# Nanobody substitutions against a STAS-like domain

The target is a STAS-like domain-containing protein from Bacteroidota.

Target sequence: MILNISTVINQSNAISHSDGLRLYDYVITNLKGKDFILSFGGINRVSTAFLNASIGKLFVDGYFSESFIDKTSTKEIILKKIESVISNAKNPDIYNQAVNDAQQFC

Starting nanobody, numbered sequentially: QVQLQESGGGLVQAGGSLTLSCAVSGLTFNSDDMGWFRQAPGKEREFVAAISSLLGSTYYTDSVKGRFTISRDNAKNTVFLQMNSLKPEDTAVYYCAALVPVRSPDGSRFKLTVYWGQGTQVTVSS

Predicted starting complex, target first:
């Protein structure tokens, strides 16, 4: 299933924090536990505020993975902003936590 | 089943170079983050380097910045760690890792899970 972000927020500029929360709420309400692909097709601009409230929050809360982004339809400048947001959410503690989790399964 | 196999370890003099390779099999996507960790005798396994799945951005622990380079060949499902200007402090078993988002049992969430290789010994003599 492909989710067009421009349709969810009903506009082509993904700038505001509140529009980011609209996307977040849409995903957790309608797509929780389902396979989906996010498309930034039809999105001209994104802001860090929008991405933190949507993609970043979805990732931190465990509802999203980078593999769910349609890389072919998304402009590289938008992908760079997404990667920066996700990288900040991953921080070094995620890698240290992953090591600890692996040790628990011994 | 995900399997990771490291190669390229060995004995090298300080100031020397080695290239580690990691062959990956069993992944459903070439979109998982890949990384290298190391464990020196008597120490906990520590992060060394990672390469992002989205754009291939690279991340390094401070002690290896400027000396180590991680790279990835998605067509060959192989991750590399180029280690230059090696120091005795770099002596460790080096592990390849895949950071894979795995669905929870009820399917509603993802948990980042690490799949480990068996390790390859790197020994740097003074």
């Amino acid at each position: 299933m492909i989710l067009n972000i421009s349709t969810v927020i009903n506009q082509s500029n993904a700038i505001s924090h509140s529009d980011g929360l609209r996307l977040y709420d849409y995903v957790i309400t309608n797509l929780k536990g389902k396979d989906f692909i996010l498309s930034f097709g039809g999105i001209n601009r994104v802001s860090t505020a929008f991405l933190n409230a949507s993609i970043g929050k979805l990732f931190v809360d465990g509802y999203f993975s980078e593999s769910f982004i349609d890389k072919t339809s998304t402009k590289e400048i938008i992908l760079k902003k997404i990667e920066s947001v996700i990288s900040n959410a991953k921080n070094p503690d995620i890698y240290n936590q992953a090591v600890n989790d692996a040790q628990q399964f011994c | 089943q995900v399997q990771l196999q490291e190669s390229g370890g060995g004995l090298v003099q300080a100031g020397g170079s080695l290239t580690l390779s990691c062959a990956v099999s069993g992944l459903t996507f070439n979109s998982d983050d890949m990384g290298w960790f190391r464990q020196a005798p008597g120490k906990e396994r520590e992060f060394v380097a990672a390469i992002s799945s989205l754009l291939g951005s690279t991340y390094y622990t401070d002690s290896v910045k400027g000396r180590f380079t991680i790279s990835r060949d998605n067509a060959k499902n192989t991750v590399f760690l180029q280690m230059n200007s090696l120091k005795p402090e770099d002596t460790a078993v080096y592990y390849c890792a895949a950071l894979v988002p795995v669905r929870s049992p009820d399917g509603s969430r993802f948990k980042l899970t690490v799949y480990w290789g068996q390790g390859t010994q790197v020994t740097v003599s003074s």

All structures and binding effects described here are computed, not measured.

## 1. S57T + S108G

Binder Ser57 in CDR2 hydrogen-bonds to target Glu83, and Ser108 in CDR3 rests against target Lys32. All told, the candidate is predicted to bind about as well as the starting design, which remains the baseline. Thr57 retains a hydroxyl and a hydrogen bond to Glu83, which may explain its tolerance, while Gly108 only grazes the target.

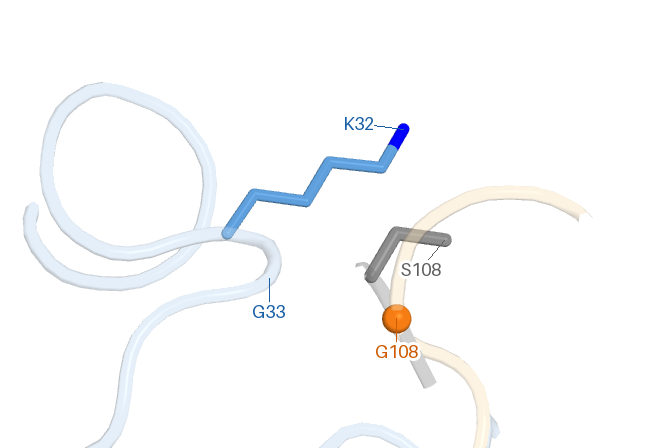
S108G near target Lys32 and Gly33, with the old side chain gray, the new one orange and target residues blue. These views use one predicted model apiece and draw its polar contacts as dashes; only those that persist from model to model count as bonds in the text.

## 2. L112N

Leu112 in CDR3 only brushes target Ile94. The predicted effect on binding is neutral, and the baseline stays. Asn112 finds no lasting partner, suggesting that the leucine contributes little in this pose.

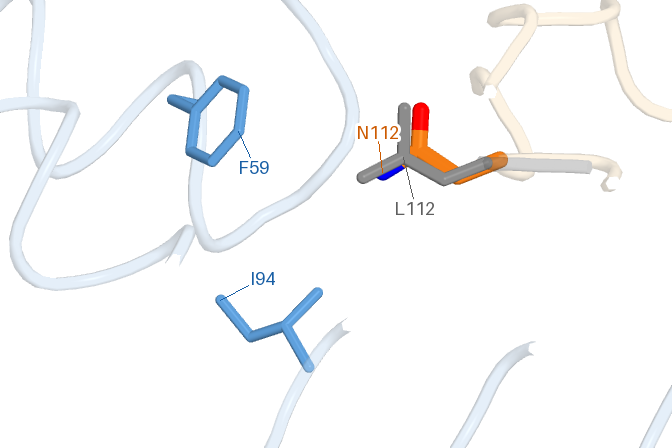
L112N near target Phe59 and Ile94.

## 3. P101I + R103L

In CDR3, Pro101 lies against target Ser65, while Arg103 touches target Gly33, hydrogen-bonds to the Lys34 backbone and forms a salt bridge with Asp35. Set against the baseline, predicted binding is inferior. The candidate cannot be placed reliably on the target. Losing the charge pair or proline's rigidity could be responsible.

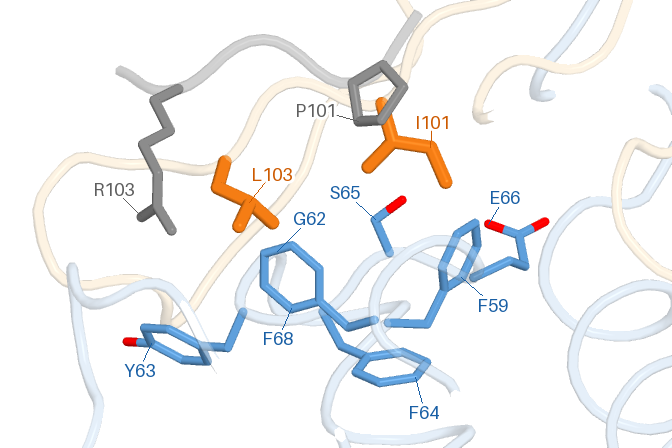
P101I + R103L laid onto the earlier pose, near target Phe59, Gly62 to Glu66, and Phe68.

## 4. R103K + G107Y

Binder Arg103 pairs with target Asp35, and nearby Gly107 skims target Gly33. The prediction is a probable impairment, and no dependable pose emerges. Lysine keeps the charge but lacks arginine's hydrogen-bonding geometry, and tyrosine may crowd the loop; the two effects cannot be separated.

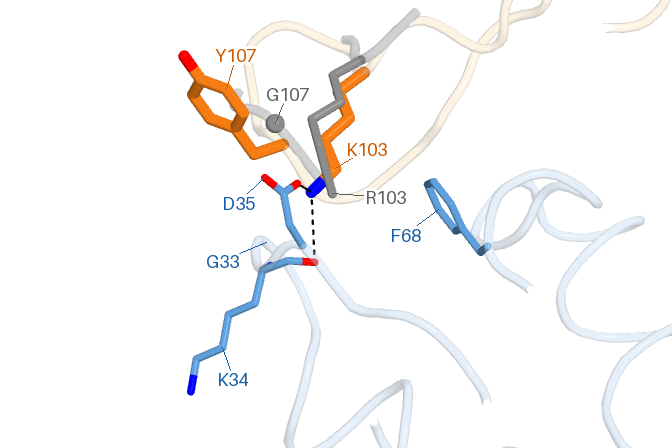
R103K + G107Y near target Gly33, Lys34, Asp35 and Phe68.

## 5. L55V + Y59Q

In CDR2, Leu55 contacts Leu79, Lys80 and Glu83 on a target helix, and Tyr59 contacts target Ser87. The pair greatly strengthens predicted binding and becomes the baseline. Val55 still meets Leu79 and Lys80, Gln59 has no steady partner, and binder Asp32 gains a hydrogen bond to target Ser65. Smaller side chains may let the nanobody seat better, but neither substitution can be credited alone.

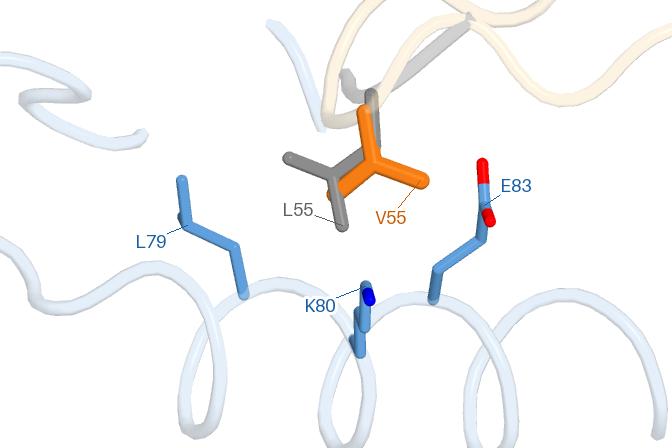
L55V near target Leu79, Lys80 and Glu83.

## 6. V55G + L112Y

Binder Val55 sits against target Leu79 and Lys80, and Leu112 now meets target Phe59. Overall, the candidate is expected to bind much like the baseline, which is retained. In a shifted pose, the Gly55 backbone hydrogen-bonds to target Glu83 and Tyr112 reaches target Ala98. New framework contacts may offset packing lost in CDR2.

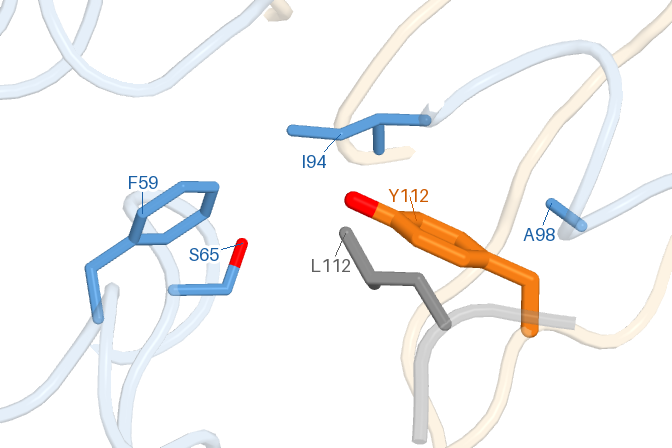
L112Y near target Phe59, Ser65, Ile94 and Ala98.

## 7. D32L + L54D

Asp32 in CDR1 hydrogen-bonds to target Ser65 and Ser67, while Leu54 in CDR2 nestles among target Glu66, Ile69, Lys71, Ile82 and Glu83. The computed verdict is strongly unfavorable, with no reliable pose. A plausible cause is the carboxylate at position 54, which would face two isoleucines and two glutamates, although the Asp32 hydrogen bonds are also removed.

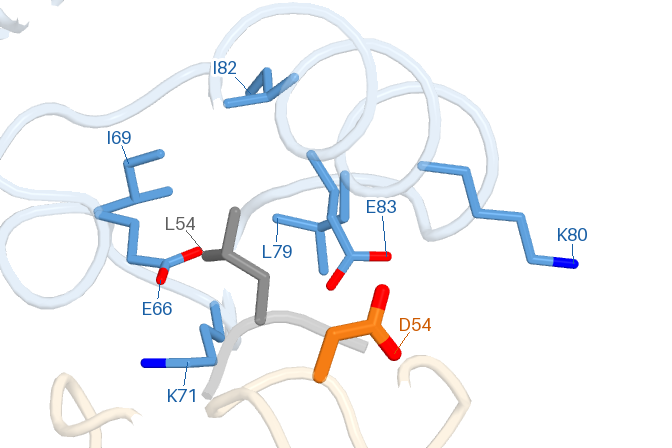
L54D laid onto the earlier pose, among target Glu66, Ile69, Lys71, Ile82 and Glu83.

## 8. P101L + R103G

Binder Pro101 contacts target Ser65 and Phe68, and Arg103 grips the target loop from Gly33 to Asp35. Modelled binding is far inferior to the baseline, and the placement is uncertain. Removing proline and introducing glycine probably loosens CDR3, besides eliminating its salt bridge.

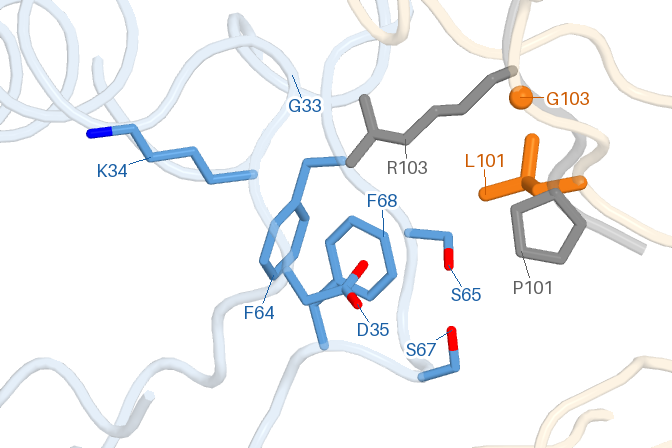
P101L + R103G near target Gly33 to Asp35, Ser65 and Phe68.

## 9. L54I

Binder Leu54 fills the patch around target Ile69, Lys71 and Ile82. The calculation points to a probable impairment. Ile54 loses those contacts and instead lies against target Glu66, Leu79 and Glu83, while binder Asp32 releases target Ser65. Since the two side chains are isomers, shape appears to matter as well as hydrophobicity.

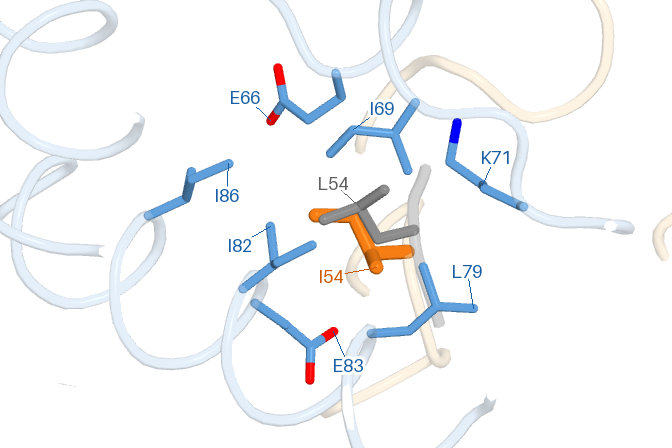
L54I among target Glu66, Ile69, Lys71, Leu79, Ile82 and Glu83.

## 10. S108G

Binder Ser108 now only skirts target Lys32, Gly33 and Tyr63. The substitution weakens predicted binding, although it was tolerated alongside S57T in the starting design. Gly108 stays peripheral, but the pose shifts and binder Asp32 loses target Ser65 and Glu66. Local contacts do not explain the result.

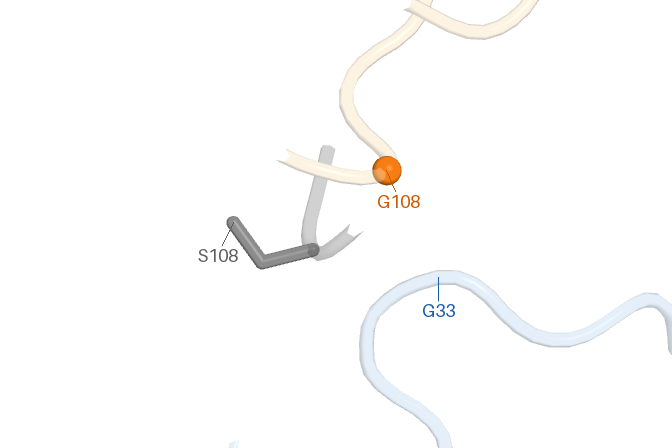
S108G near target Gly33.

## 11. F29Y

Phe29 in CDR1 lies against target Asp35 and Phe68. All told, the candidate is predicted to bind more strongly, and F29Y is carried forward. Tyr29 keeps both contacts and adds a hydrogen bond to Asp35, so its hydroxyl is the likely source of the gain. Binder Asp32 also trades its bond to target Ser65 for a salt bridge with target Lys90.

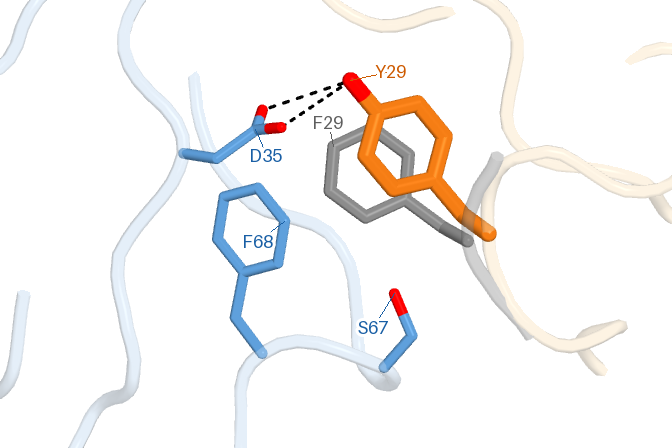
F29Y near target Asp35, Ser67 and Phe68.

## 12. G56S + F110W

Gly56 in CDR2 grazes target Glu83. Phe110 in CDR3 contacts target Phe64, Ser65 and Phe68 and shares a backbone hydrogen bond with target Gly62. The predicted effect is unfavorable. Ser56 has no steady contact, Trp110 keeps Gly62 and Phe68 but leaves Phe64 for target Tyr63, and binder Tyr29 loses its bond to target Asp35. The larger ring may fit poorly, though its effect is not isolated.

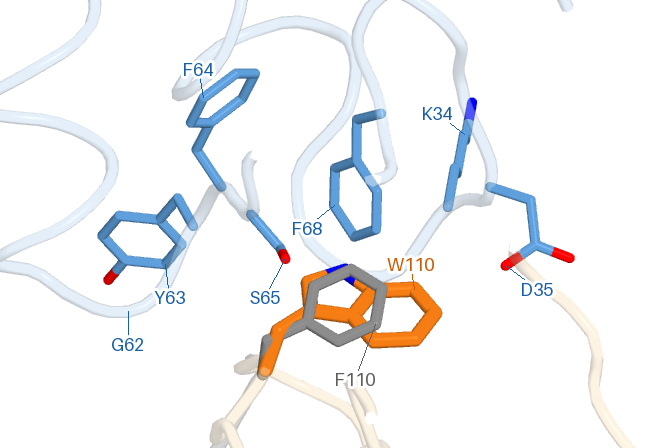
F110W near target Asp35, Gly62 to Ser65, and Phe68.

## 13. V55K

Binder Val55 rests on target Leu79, Lys80 and Glu83. Compared with the baseline, computed binding is inferior. Lys55 preserves these contacts and adds a salt bridge to target Glu76, so the contacts do not account for the loss. Desolvating a charge near Lys80 may cost more than the bridge returns.

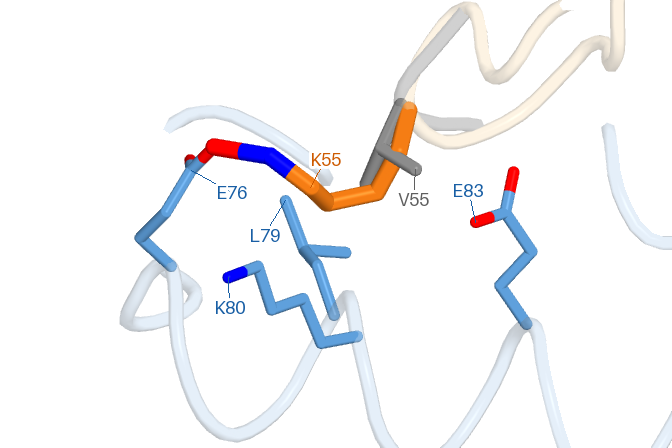
V55K near target Glu76, Leu79, Lys80 and Glu83.

## 14. D33N + L99S

Asp33 in CDR1 pairs with target Lys90 but lies near the like-charged target Glu66, and Leu99 in CDR3 touches target Ile94. The prediction is a probable wash, leaving the baseline unchanged. The pose shifts, with Asn33 hydrogen-bonding to the backbone of target Phe105 and Ser99 making only glancing contact. Relieved repulsion and new contacts may balance the lost salt bridges.

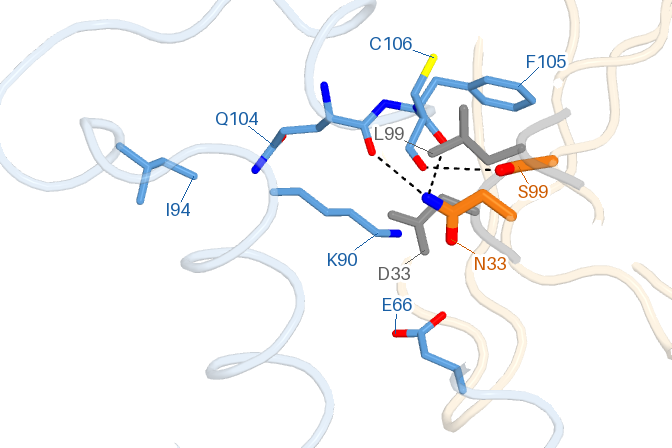
D33N + L99S near target Glu66, Lys90, Ile94 and Phe105.

## 15. L99R + F110L

Binder Leu99 meets target Ile94, and Phe110 lies against target Phe64, Ser65 and Phe68. Together the substitutions strengthen predicted binding, and both enter the baseline. Arg99 still touches Ile94, Leu110 keeps Phe64, Phe68 and the backbone bond to target Gly62, and binder Asp33 no longer sits near target Glu66. Better charge balance or a more compact fit could explain the gain.

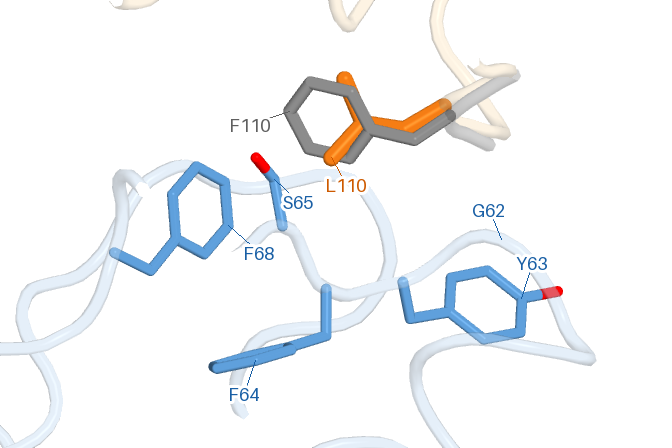
F110L near target Gly62 to Ser65 and Phe68.

## 16. D32I

Binder Asp32 forms a salt bridge with target Lys90 while pressing against target Glu66. On balance, predicted binding is about the same, and Asp32 stays. Ile32 has no stable contact in the shifted pose, so lost attraction and lost repulsion may cancel. This tolerance points to L54D as the likelier culprit in candidate 7.

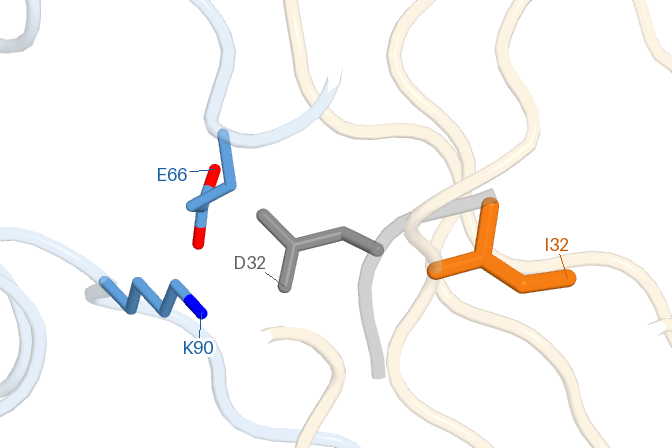
D32I near target Glu66 and Lys90.

## 17. V55G + L110I

Binder Val55 contacts target Leu79 and Lys80, and Leu110 contacts target Phe64 and Phe68. The computed call is unfavorable. Ile110 keeps its predecessor's contacts and adds target Tyr63, but Gly55 disengages and binder Leu54 loses target Glu66, Ile69 and Ile82. Loosened CDR2 packing is a possible cause, although V55G was tolerated alongside L112Y.

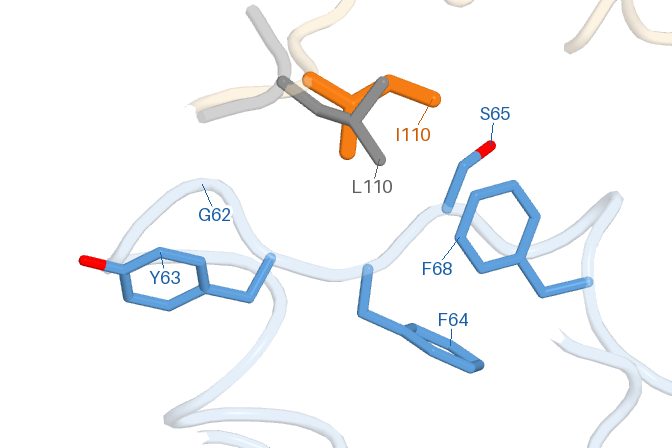
L110I near target Gly62 to Ser65 and Phe68.

## Final design and target preferences

The best design carries F29Y + L55V + Y59Q + L99R + F110L. It is predicted to bind far better than the start, with moderate confidence in the modelled interface.

Final sequence: QVQLQESGGGLVQAGGSLTLSCAVSGLTYNSDDMGWFRQAPGKEREFVAAISSLVGSTQYTDSVKGRFTISRDNAKNTVFLQMNSLKPEDTAVYYCAARVPVRSPDGSRLKLTVYWGQGTQVTVSS

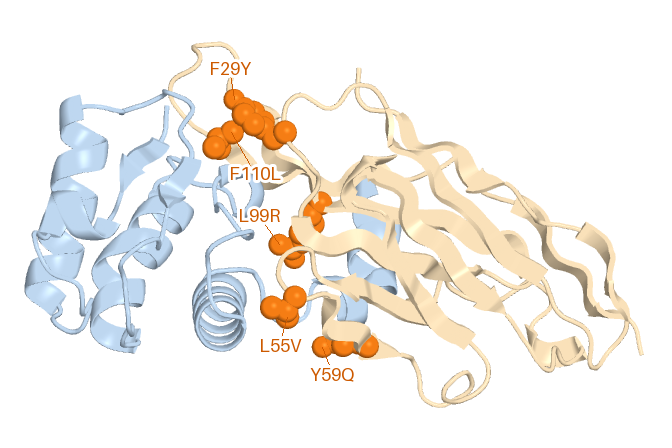
The final complex, with the target pale blue, the binder pale orange and substituted side chains as orange spheres.

In CDR2, the predictions favor leucine at 54 against target Ile69 and Ile82, a compact hydrophobic residue at 55 beside target Leu79 and Lys80, and hydroxyls at 52 and 57 for target Glu83. Target Asp35 is best served by binder Tyr29 and Arg103. In CDR3, the favored design also has Pro101 against target Ser65, Arg99 against target Ile94, and Leu110 against target Phe64 and Phe68, with its backbone bonded to target Gly62. Support for these CDR3 residues comes only from paired substitutions.

Binder positions 32, 33 and 112 appear more tolerant. The predictions disfavor aspartate or isoleucine at 54, lysine at 55, glycine alone at 108, and possibly tryptophan at 110. Every candidate that replaces Arg103 is predicted to bind more weakly.